Researcher: The target is an Actinomycetes ketopantoate reductase C-terminal domain-containing protein.

Target sequence: MWHKWVFISAATVITCLAQATVGEVAGVPGGREFAAAVLKEPAAVSGAAGHPLSEAAHAGLLATLSQQGSPFAPSMYRDVAQGRPTEVDHVLASLAAQGRRYGLTTELLDAAVVRLRLHDRHVLAARDQH

Starting minibinder: SDEELRERYRREVLAYVKKNHGDLIRKYRNDPGFLEFLRVLIEELVLFYRNEDNDDYYDELSDEDEELADEIFVELIEYYQ

Backbone model:
Amino acid sequence: MWHKWVFISAATVITCLAQATVGEVAGVPGGREFAAAVLKEPAAVSGAAGHPLSEAAHAGLLATLSQQGSPFAPSMYRDVAQGRPTEVDHVLASLAAQGRRYGLTTELLDAAVVRLRLHDRHVLAARDQH
Amino acid sequence: SDEELRERYRREVLAYVKKNHGDLIRKYRNDPGFLEFLRVLIEELVLFYRNEDNDDYYDELSDEDEELADEIFVELIEYYQ
């Protein structure tokens, strides 16, 4: 439901923009602040949609997304690393579209959508050359 | 075997969550929003470990792995009771 969408979207933006796992990002100076900033965007969309995260749920999500040493990476990060097409439009672009309906700005989410769409375009172009 | 993989996933997910989220669970175990977050975390960890063992990649849990995630959730809640 909305907790999963928020979690997966935030994890995807973090790992795909940073090109690293959650744990690697958390270990870099500024990485925890970056993760917190990313989490704010899908959390705000969820709240505007009538599903605000409790303080406890937000704390759990942030702790997971900023866990040093975590090897965690969502499926789209793995798709990118392995040269496969992603579900960016189904997951991230649809969330960003909902944010726009509510008048929200989601700059980090939008950046990840552009990056992943370009990845998909490159993957499809490479397959067509053979 | 699949039974051996399921027991390994159970062990690894339980250990990870207890080590890294135990304090939050103790604090928030009666908060419905936190409990929903915890269910999602467990499901994503089971999926993560399943994908580490396979050449193929899975985007969703099988029915059996969903059941495993539910069992892990119950075990964690009982542990922190």

Modeller: All structures and binding outcomes here come from computational prediction, not measurement.

Researcher: What does H21→Y + F37→K do to the starting binder?

Modeller: It is predicted to bind far worse, with no reliable placement on the target. In the baseline, binder H21 hydrogen-bonds to target T64, and binder F37 lies against target A57, G60 and L61. Burying a charged lysine on that nonpolar patch is probably costly, though the bulkier tyrosine could also contribute.

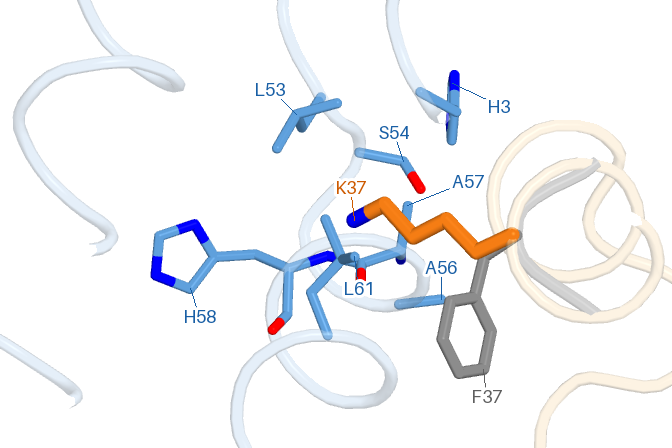
F37→K overlaid on the earlier pose near target A57 and L61, with the old side chain gray, the new one orange and target residues blue. Here and below, any dashes link polar atoms that lie close in one sampled model; the discussion ignores those that don't recur across predictions.

Researcher: What about Y16→R, in the binder's first helix?

Modeller: The modelled interaction is about as strong as before. The tyrosine only grazes target Q67 and S70, while arginine reaches target P71. Elsewhere, binder H21 gains a hydrogen bond to the target's G60 backbone, but contacts with target F7 and F72 are lost. These changes may cancel, and the baseline stays.

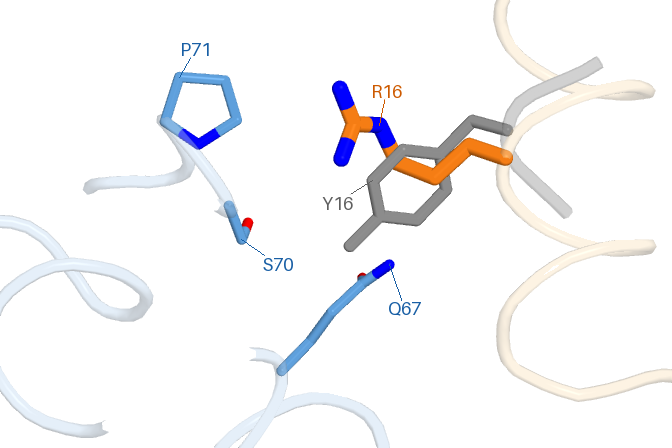
Y16→R beside target Q67, S70 and P71.

Researcher: And F34→Q + F48→Y, both in the second helix?

Modeller: Predicted binding is much weaker, and the complex becomes uncertain. Binder F34 rests on target A56, and binder F48 on target P71, F72 and R78. Both mutations bring polar groups into largely nonpolar contacts, so either could be responsible.

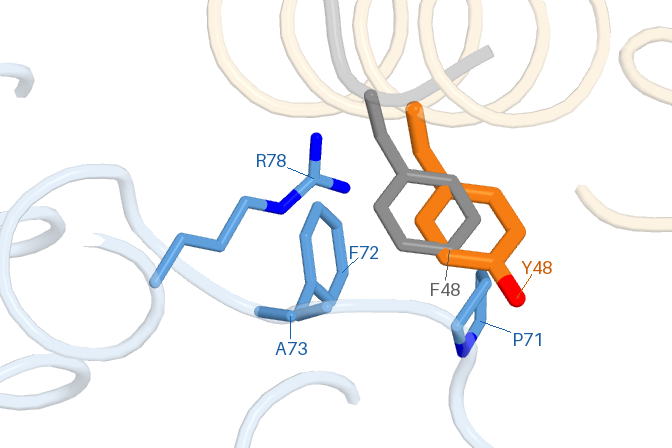
F48→Y near target P71, F72 and R78.

Researcher: Suppose the next step is E44→D.

Modeller: The modelled interaction gets far weaker, with no dependable binding arrangement. The binder's glutamate lies along target F7, I8 and F72. Aspartate keeps the charge but is a carbon shorter, which suggests that reach matters here, along with the nonpolar stem of the side chain.

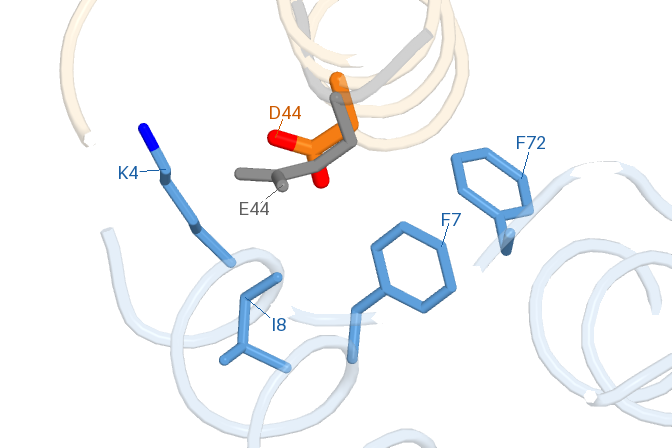
E44→D near target K4, F7, I8 and F72.

Researcher: How does F34→V fare?

Modeller: This variant is predicted to bind much worse and finds no convincing position. Valine is still hydrophobic, but it probably cannot cover target A56 as the broad phenyl ring does. Its branching close to the backbone also suits a helix less well.

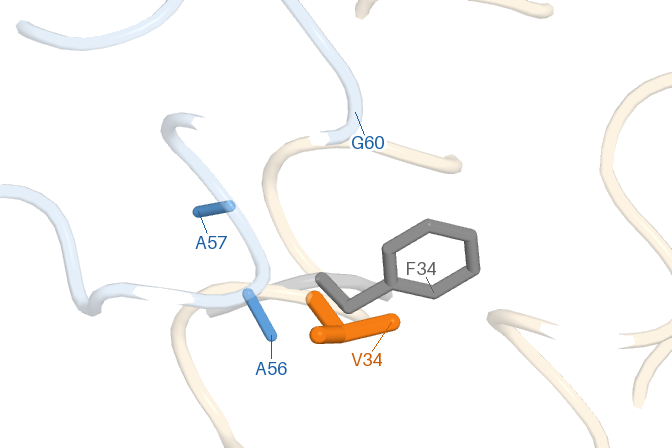
F34→V opposite target A56, A57 and G60.

Researcher: What happens with F34→N + E52→D?

Modeller: The modelled interaction weakens sharply, leaving the docking unresolved. Binder E52 only brushes target R78, whereas binder F34 sits against target A56. Since valine alone at 34 has a similar effect, losing the ring is the likelier cause, although this step cannot separate the mutations.

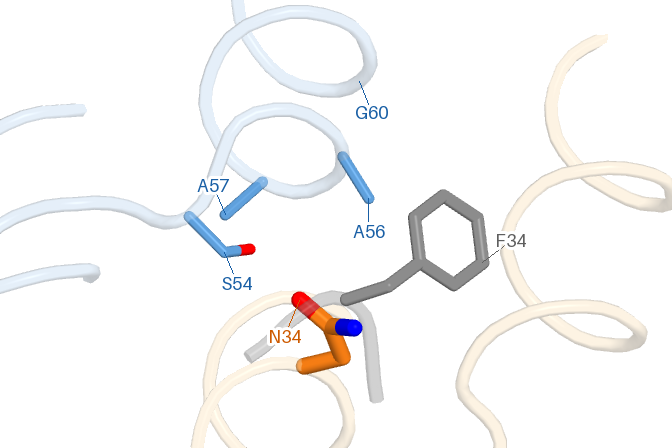
F34→N near target S54, A56, A57 and G60.

Researcher: Next, V40→I + Y57→D?

Modeller: The pair is predicted to bind better and becomes the baseline. In the second helix, isoleucine keeps valine's contacts with target H3, K4 and F7 while adding a little nonpolar bulk. In the binder's loop, tyrosine lies against target S75, R78 and R84, and the aspartate replacing it forms a salt bridge with R84.

The gain comes despite the like charge of nearby target D79, and despite binder D31 and G33 losing hydrogen bonds to target S54 and H3. Tighter packing and charge pairing are both plausible reasons.

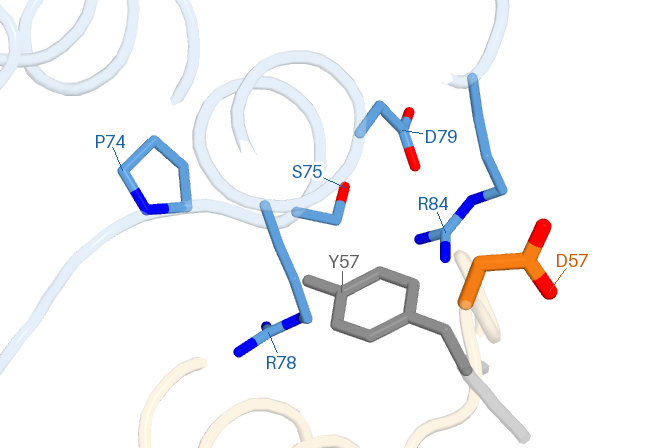
Y57→D among target S75, R78, D79 and R84.

Researcher: On that baseline, what does L24→W + L41→V give?

Modeller: It is predicted to bind far worse, and no trustworthy complex emerges. Binder L24 touches target A59, and binder L41 touches target F7 and T64. Tryptophan may be too large for the first site, or valine too short for the second.

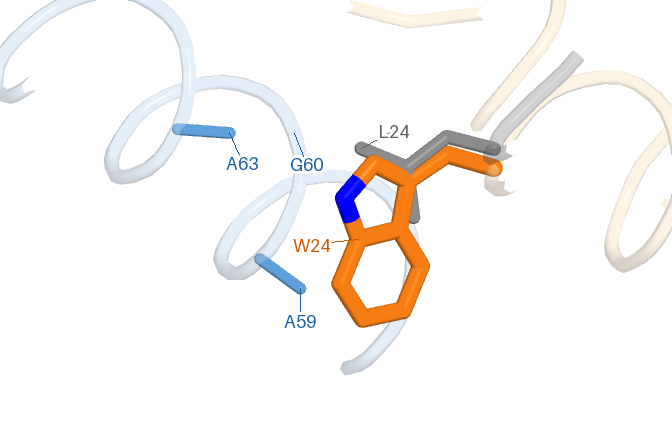
L24→W facing target A59, G60 and A63.

Researcher: What about E36→A by itself?

Modeller: The modelled interaction gets much weaker. The binder's glutamate both leans on target H3 and hydrogen-bonds to it, while alanine hardly reaches it. Binder L41 also loses target F7. New first-helix contacts with target P71 and A63 apparently do not compensate, suggesting that the hold on H3 matters.

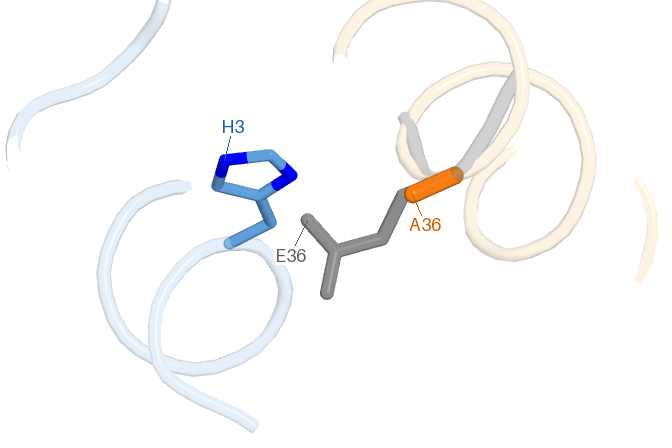
E36→A beside target H3.

Researcher: And L24→I + E44→D?

Modeller: Predicted binding falls a long way. In this baseline, binder E44 forms a salt bridge with target K4 as well as lying on F7, I8 and F72, and aspartate keeps only F72. Isoleucine at 24 meets target A63 instead of A59, and binder H21 loses its hydrogen bond to target T64. Given its earlier result alone, E44→D is the main suspect.

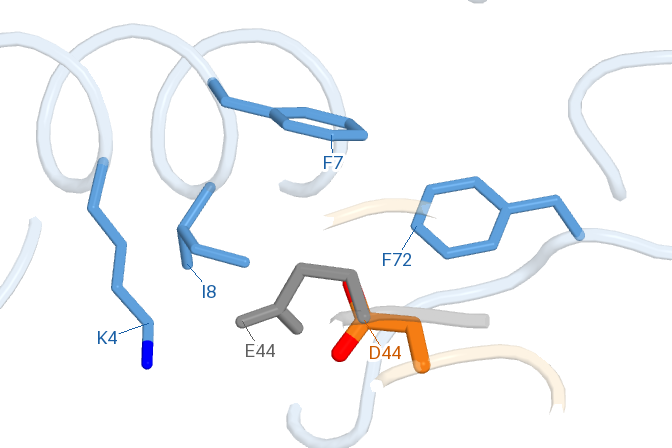
E44→D with target K4, F7, I8 and F72.

Researcher: How about Y16→L + D31→Y?

Modeller: That design is predicted to bind much worse, with its placement in doubt. Binder Y16 now hydrogen-bonds to target S70, which leucine's side chain cannot do. Binder D31, in the loop between the first two helices, sits against target A56, where a ring might crowd the interface. Position 16 tolerates arginine in an earlier step, so I lean toward D31→Y as the cause.

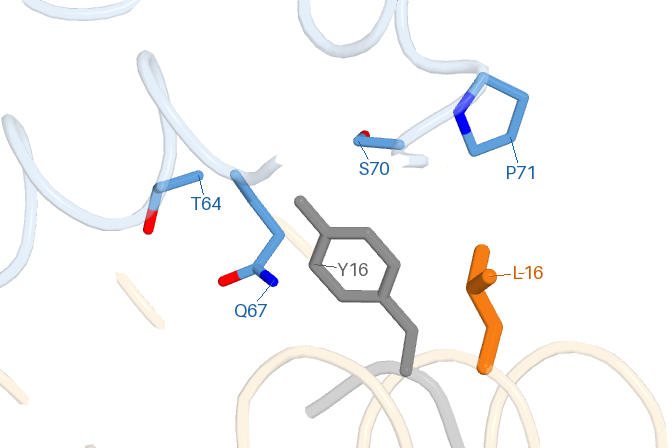
Y16→L near target T64, Q67, S70 and P71.

Researcher: What does F37→V do?

Modeller: The modelled interaction gets stronger, so this mutation is carried forward. Valine keeps the ring's contacts with target A57, G60 and L61 and adds H3. Binder D31 regains its hydrogen bond to target S54, while binder H21 shifts from target T64 to A63 and Q67, and binder Y16 lets go of target S70. A compact hydrophobic side chain may let the helices settle more comfortably against this patch.

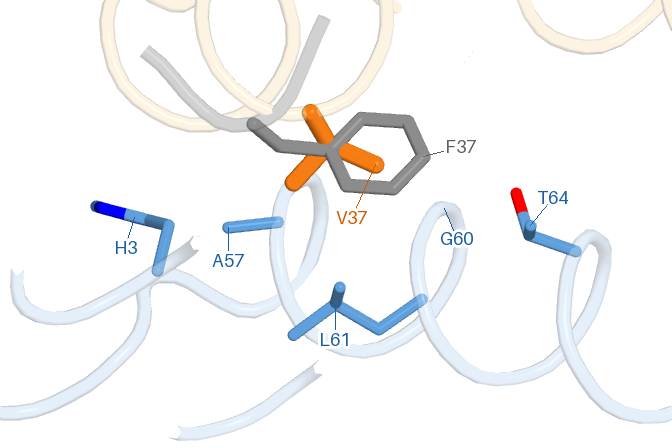
F37→V among target H3, A57, G60 and L61.

Researcher: What if we take L24→I alone?

Modeller: Predicted binding is essentially unchanged, and the baseline keeps leucine. Leucine now just skims target A59 and A63, while isoleucine rests on A59. The site seems to accept either similarly sized side chain, which also points to E44→D in the earlier pairing.

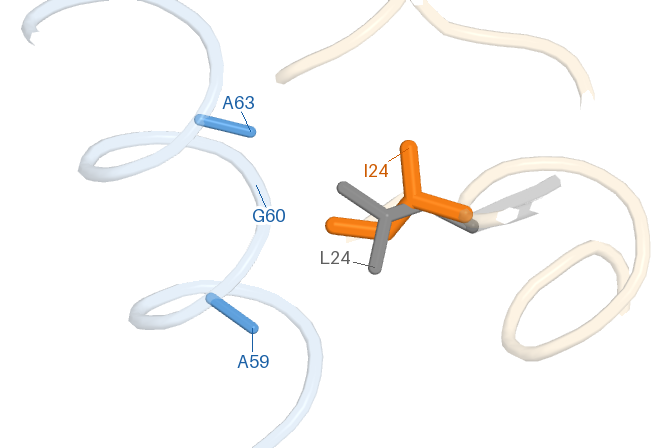
L24→I opposite target A59, G60 and A63.

Researcher: And Y58→E, in the binder's loop?

Modeller: It is predicted to bind about equally well, so it is not kept. Both side chains make only glancing contact with target R78, and binder H21 loses target Q67. An opposite charge apparently adds little unless it is positioned to pair.

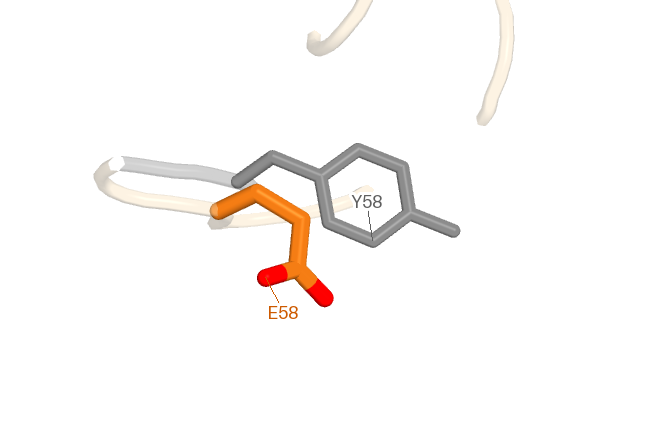
Y58→E, with no target residue close enough to be drawn.

Researcher: What comes of D31→N + G33→Y?

Modeller: The modelled interaction becomes far weaker. Asparagine stays against target A56 but loses the hydrogen bond to target S54. Glycine at 33 scarcely meets the target, whereas tyrosine presses on its H3 and S54. The S54 bond is also lost in an earlier step that improves the prediction, so the added bulk or the removed charge may matter more. The contacts don't settle it.

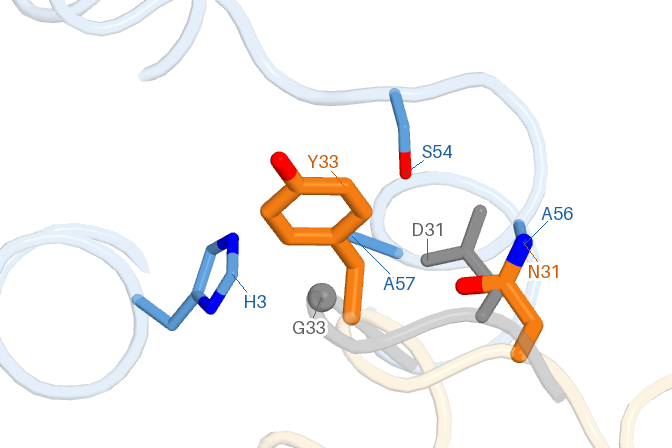
D31→N + G33→Y near target H3, S54, A56 and A57.

Researcher: How does E12→I + Y16→N compare?

Modeller: It is predicted to bind better and becomes the new baseline. Position 12 has no lasting target contact with either side chain. At 16, a loosely placed tyrosine gives way to an asparagine that hydrogen-bonds to target Q67. Binder N20 trades its own bond to Q67 for one to the target's A63 backbone, and binder H21 bonds to the target's G60 backbone.

This rearranged polar network plausibly explains the gain, though an indirect effect of isoleucine cannot be excluded.

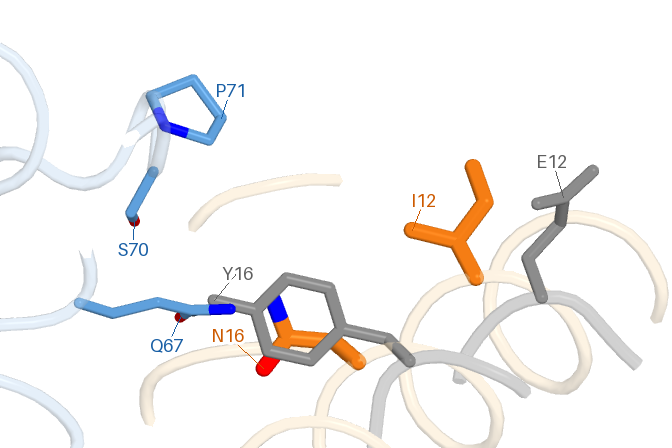
E12→I + Y16→N, shown with target Q67, S70 and P71.

Researcher: What about L24→F?

Modeller: Predicted binding drops steeply. Phenylalanine touches target A63 as well as A59, but binder N16 loses its hydrogen bond to target Q67, and binder N20 switches from the target's A63 backbone back to Q67. The ring probably displaces the first helix, gaining local contact at its neighbours' expense.

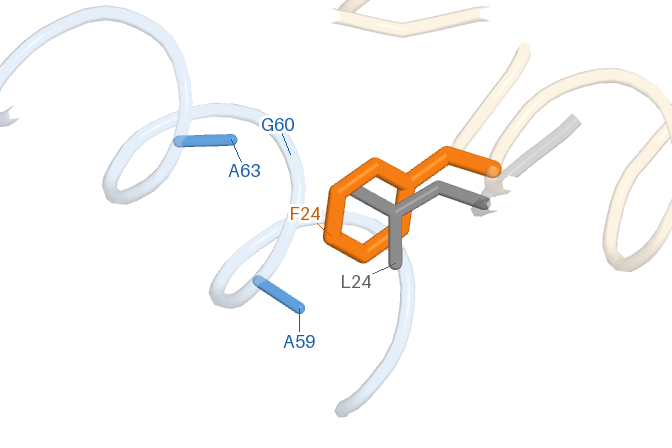
L24→F against target A59, G60 and A63.

Researcher: And L41→M + E44→L?

Modeller: The modelled interaction gets much weaker, and the binder has no well-defined position. Binder L41 fits against target F7, L61 and T64, where flexible methionine may sit less snugly. Leucine at 44 cannot replace glutamate's salt bridge to target K4. Either change could contribute.

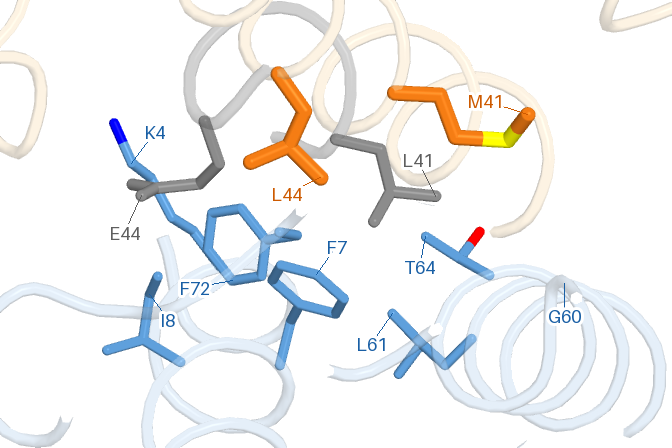
L41→M + E44→L near target K4, F7, I8, L61 and T64.

Researcher: What does E44→L + D56→S give?

Modeller: This pair is predicted to bind far worse. Leucine touches target F7 and F72, but the K4 salt bridge and I8 contact disappear. Binder D56 hydrogen-bonds through its backbone to target R78, which serine barely approaches, and binder N20 loses target A63 and Q67. Neither mutation is isolated, but the results at 44 are consistent with a need for both length and charge.

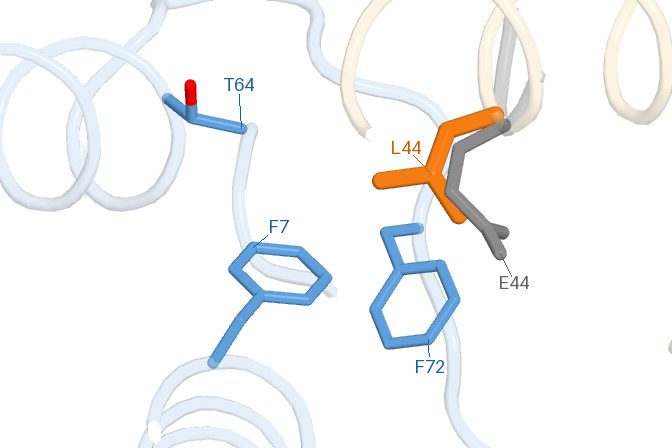
E44→L near target F7, T64 and F72, with the old binder overlaid on the new pose.

Researcher: Which design is best overall?

Modeller: The one carrying E12→I + Y16→N + F37→V + V40→I + Y57→D. It is predicted to bind far better than the start, with a confidently modelled interface.

Its sequence: SDEELRERYRRIVLANVKKNHGDLIRKYRNDPGFLEVLRILIEELVLFYRNEDNDDDYDELSDEDEELADEIFVELIEYYQ

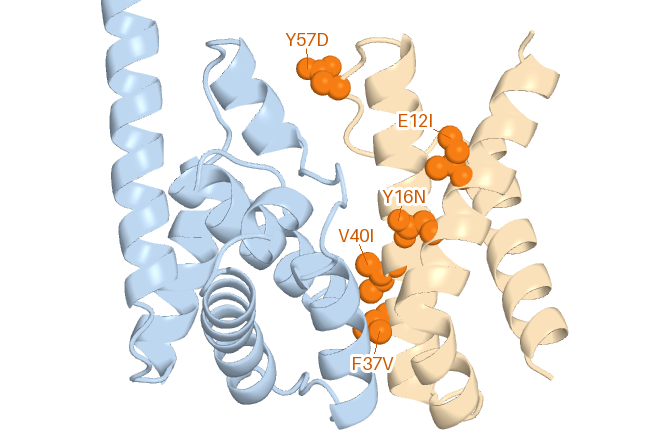
The final complex, with the target pale blue, the binder pale orange and side chains that differ from the start as orange spheres.

Researcher: So what does this target want from a binder?

Modeller: The predictions favor a closely fitted hydrophobic core with polar partners around it. On the binder's second helix, that means phenylalanine at 34 over target A56 and G60, and compact valine at 37 against target A57 and L61. Binder I40, L41 and F48 extend the packing toward target H3, F7 and F72, though their individual contributions are not isolated. Glutamates at binder 36 and 44 reach target H3 and K4.

On the first helix, the predictions favor a medium aliphatic side chain at 24, with binder N16, N20 and H21 hydrogen-bonding to target Q67, T64 and the backbone of A63 and G60. At the other edge, binder E52 and D55 pair with target R78, and binder D57 with target R84.

The predictions argue against shortening 36 or 44, removing the ring at 34 or placing one at 24. Less certainly, since these come from paired mutations, they disfavor leucine at 44, lysine at 37, replacing L41, and bulky residues at 31 or 33.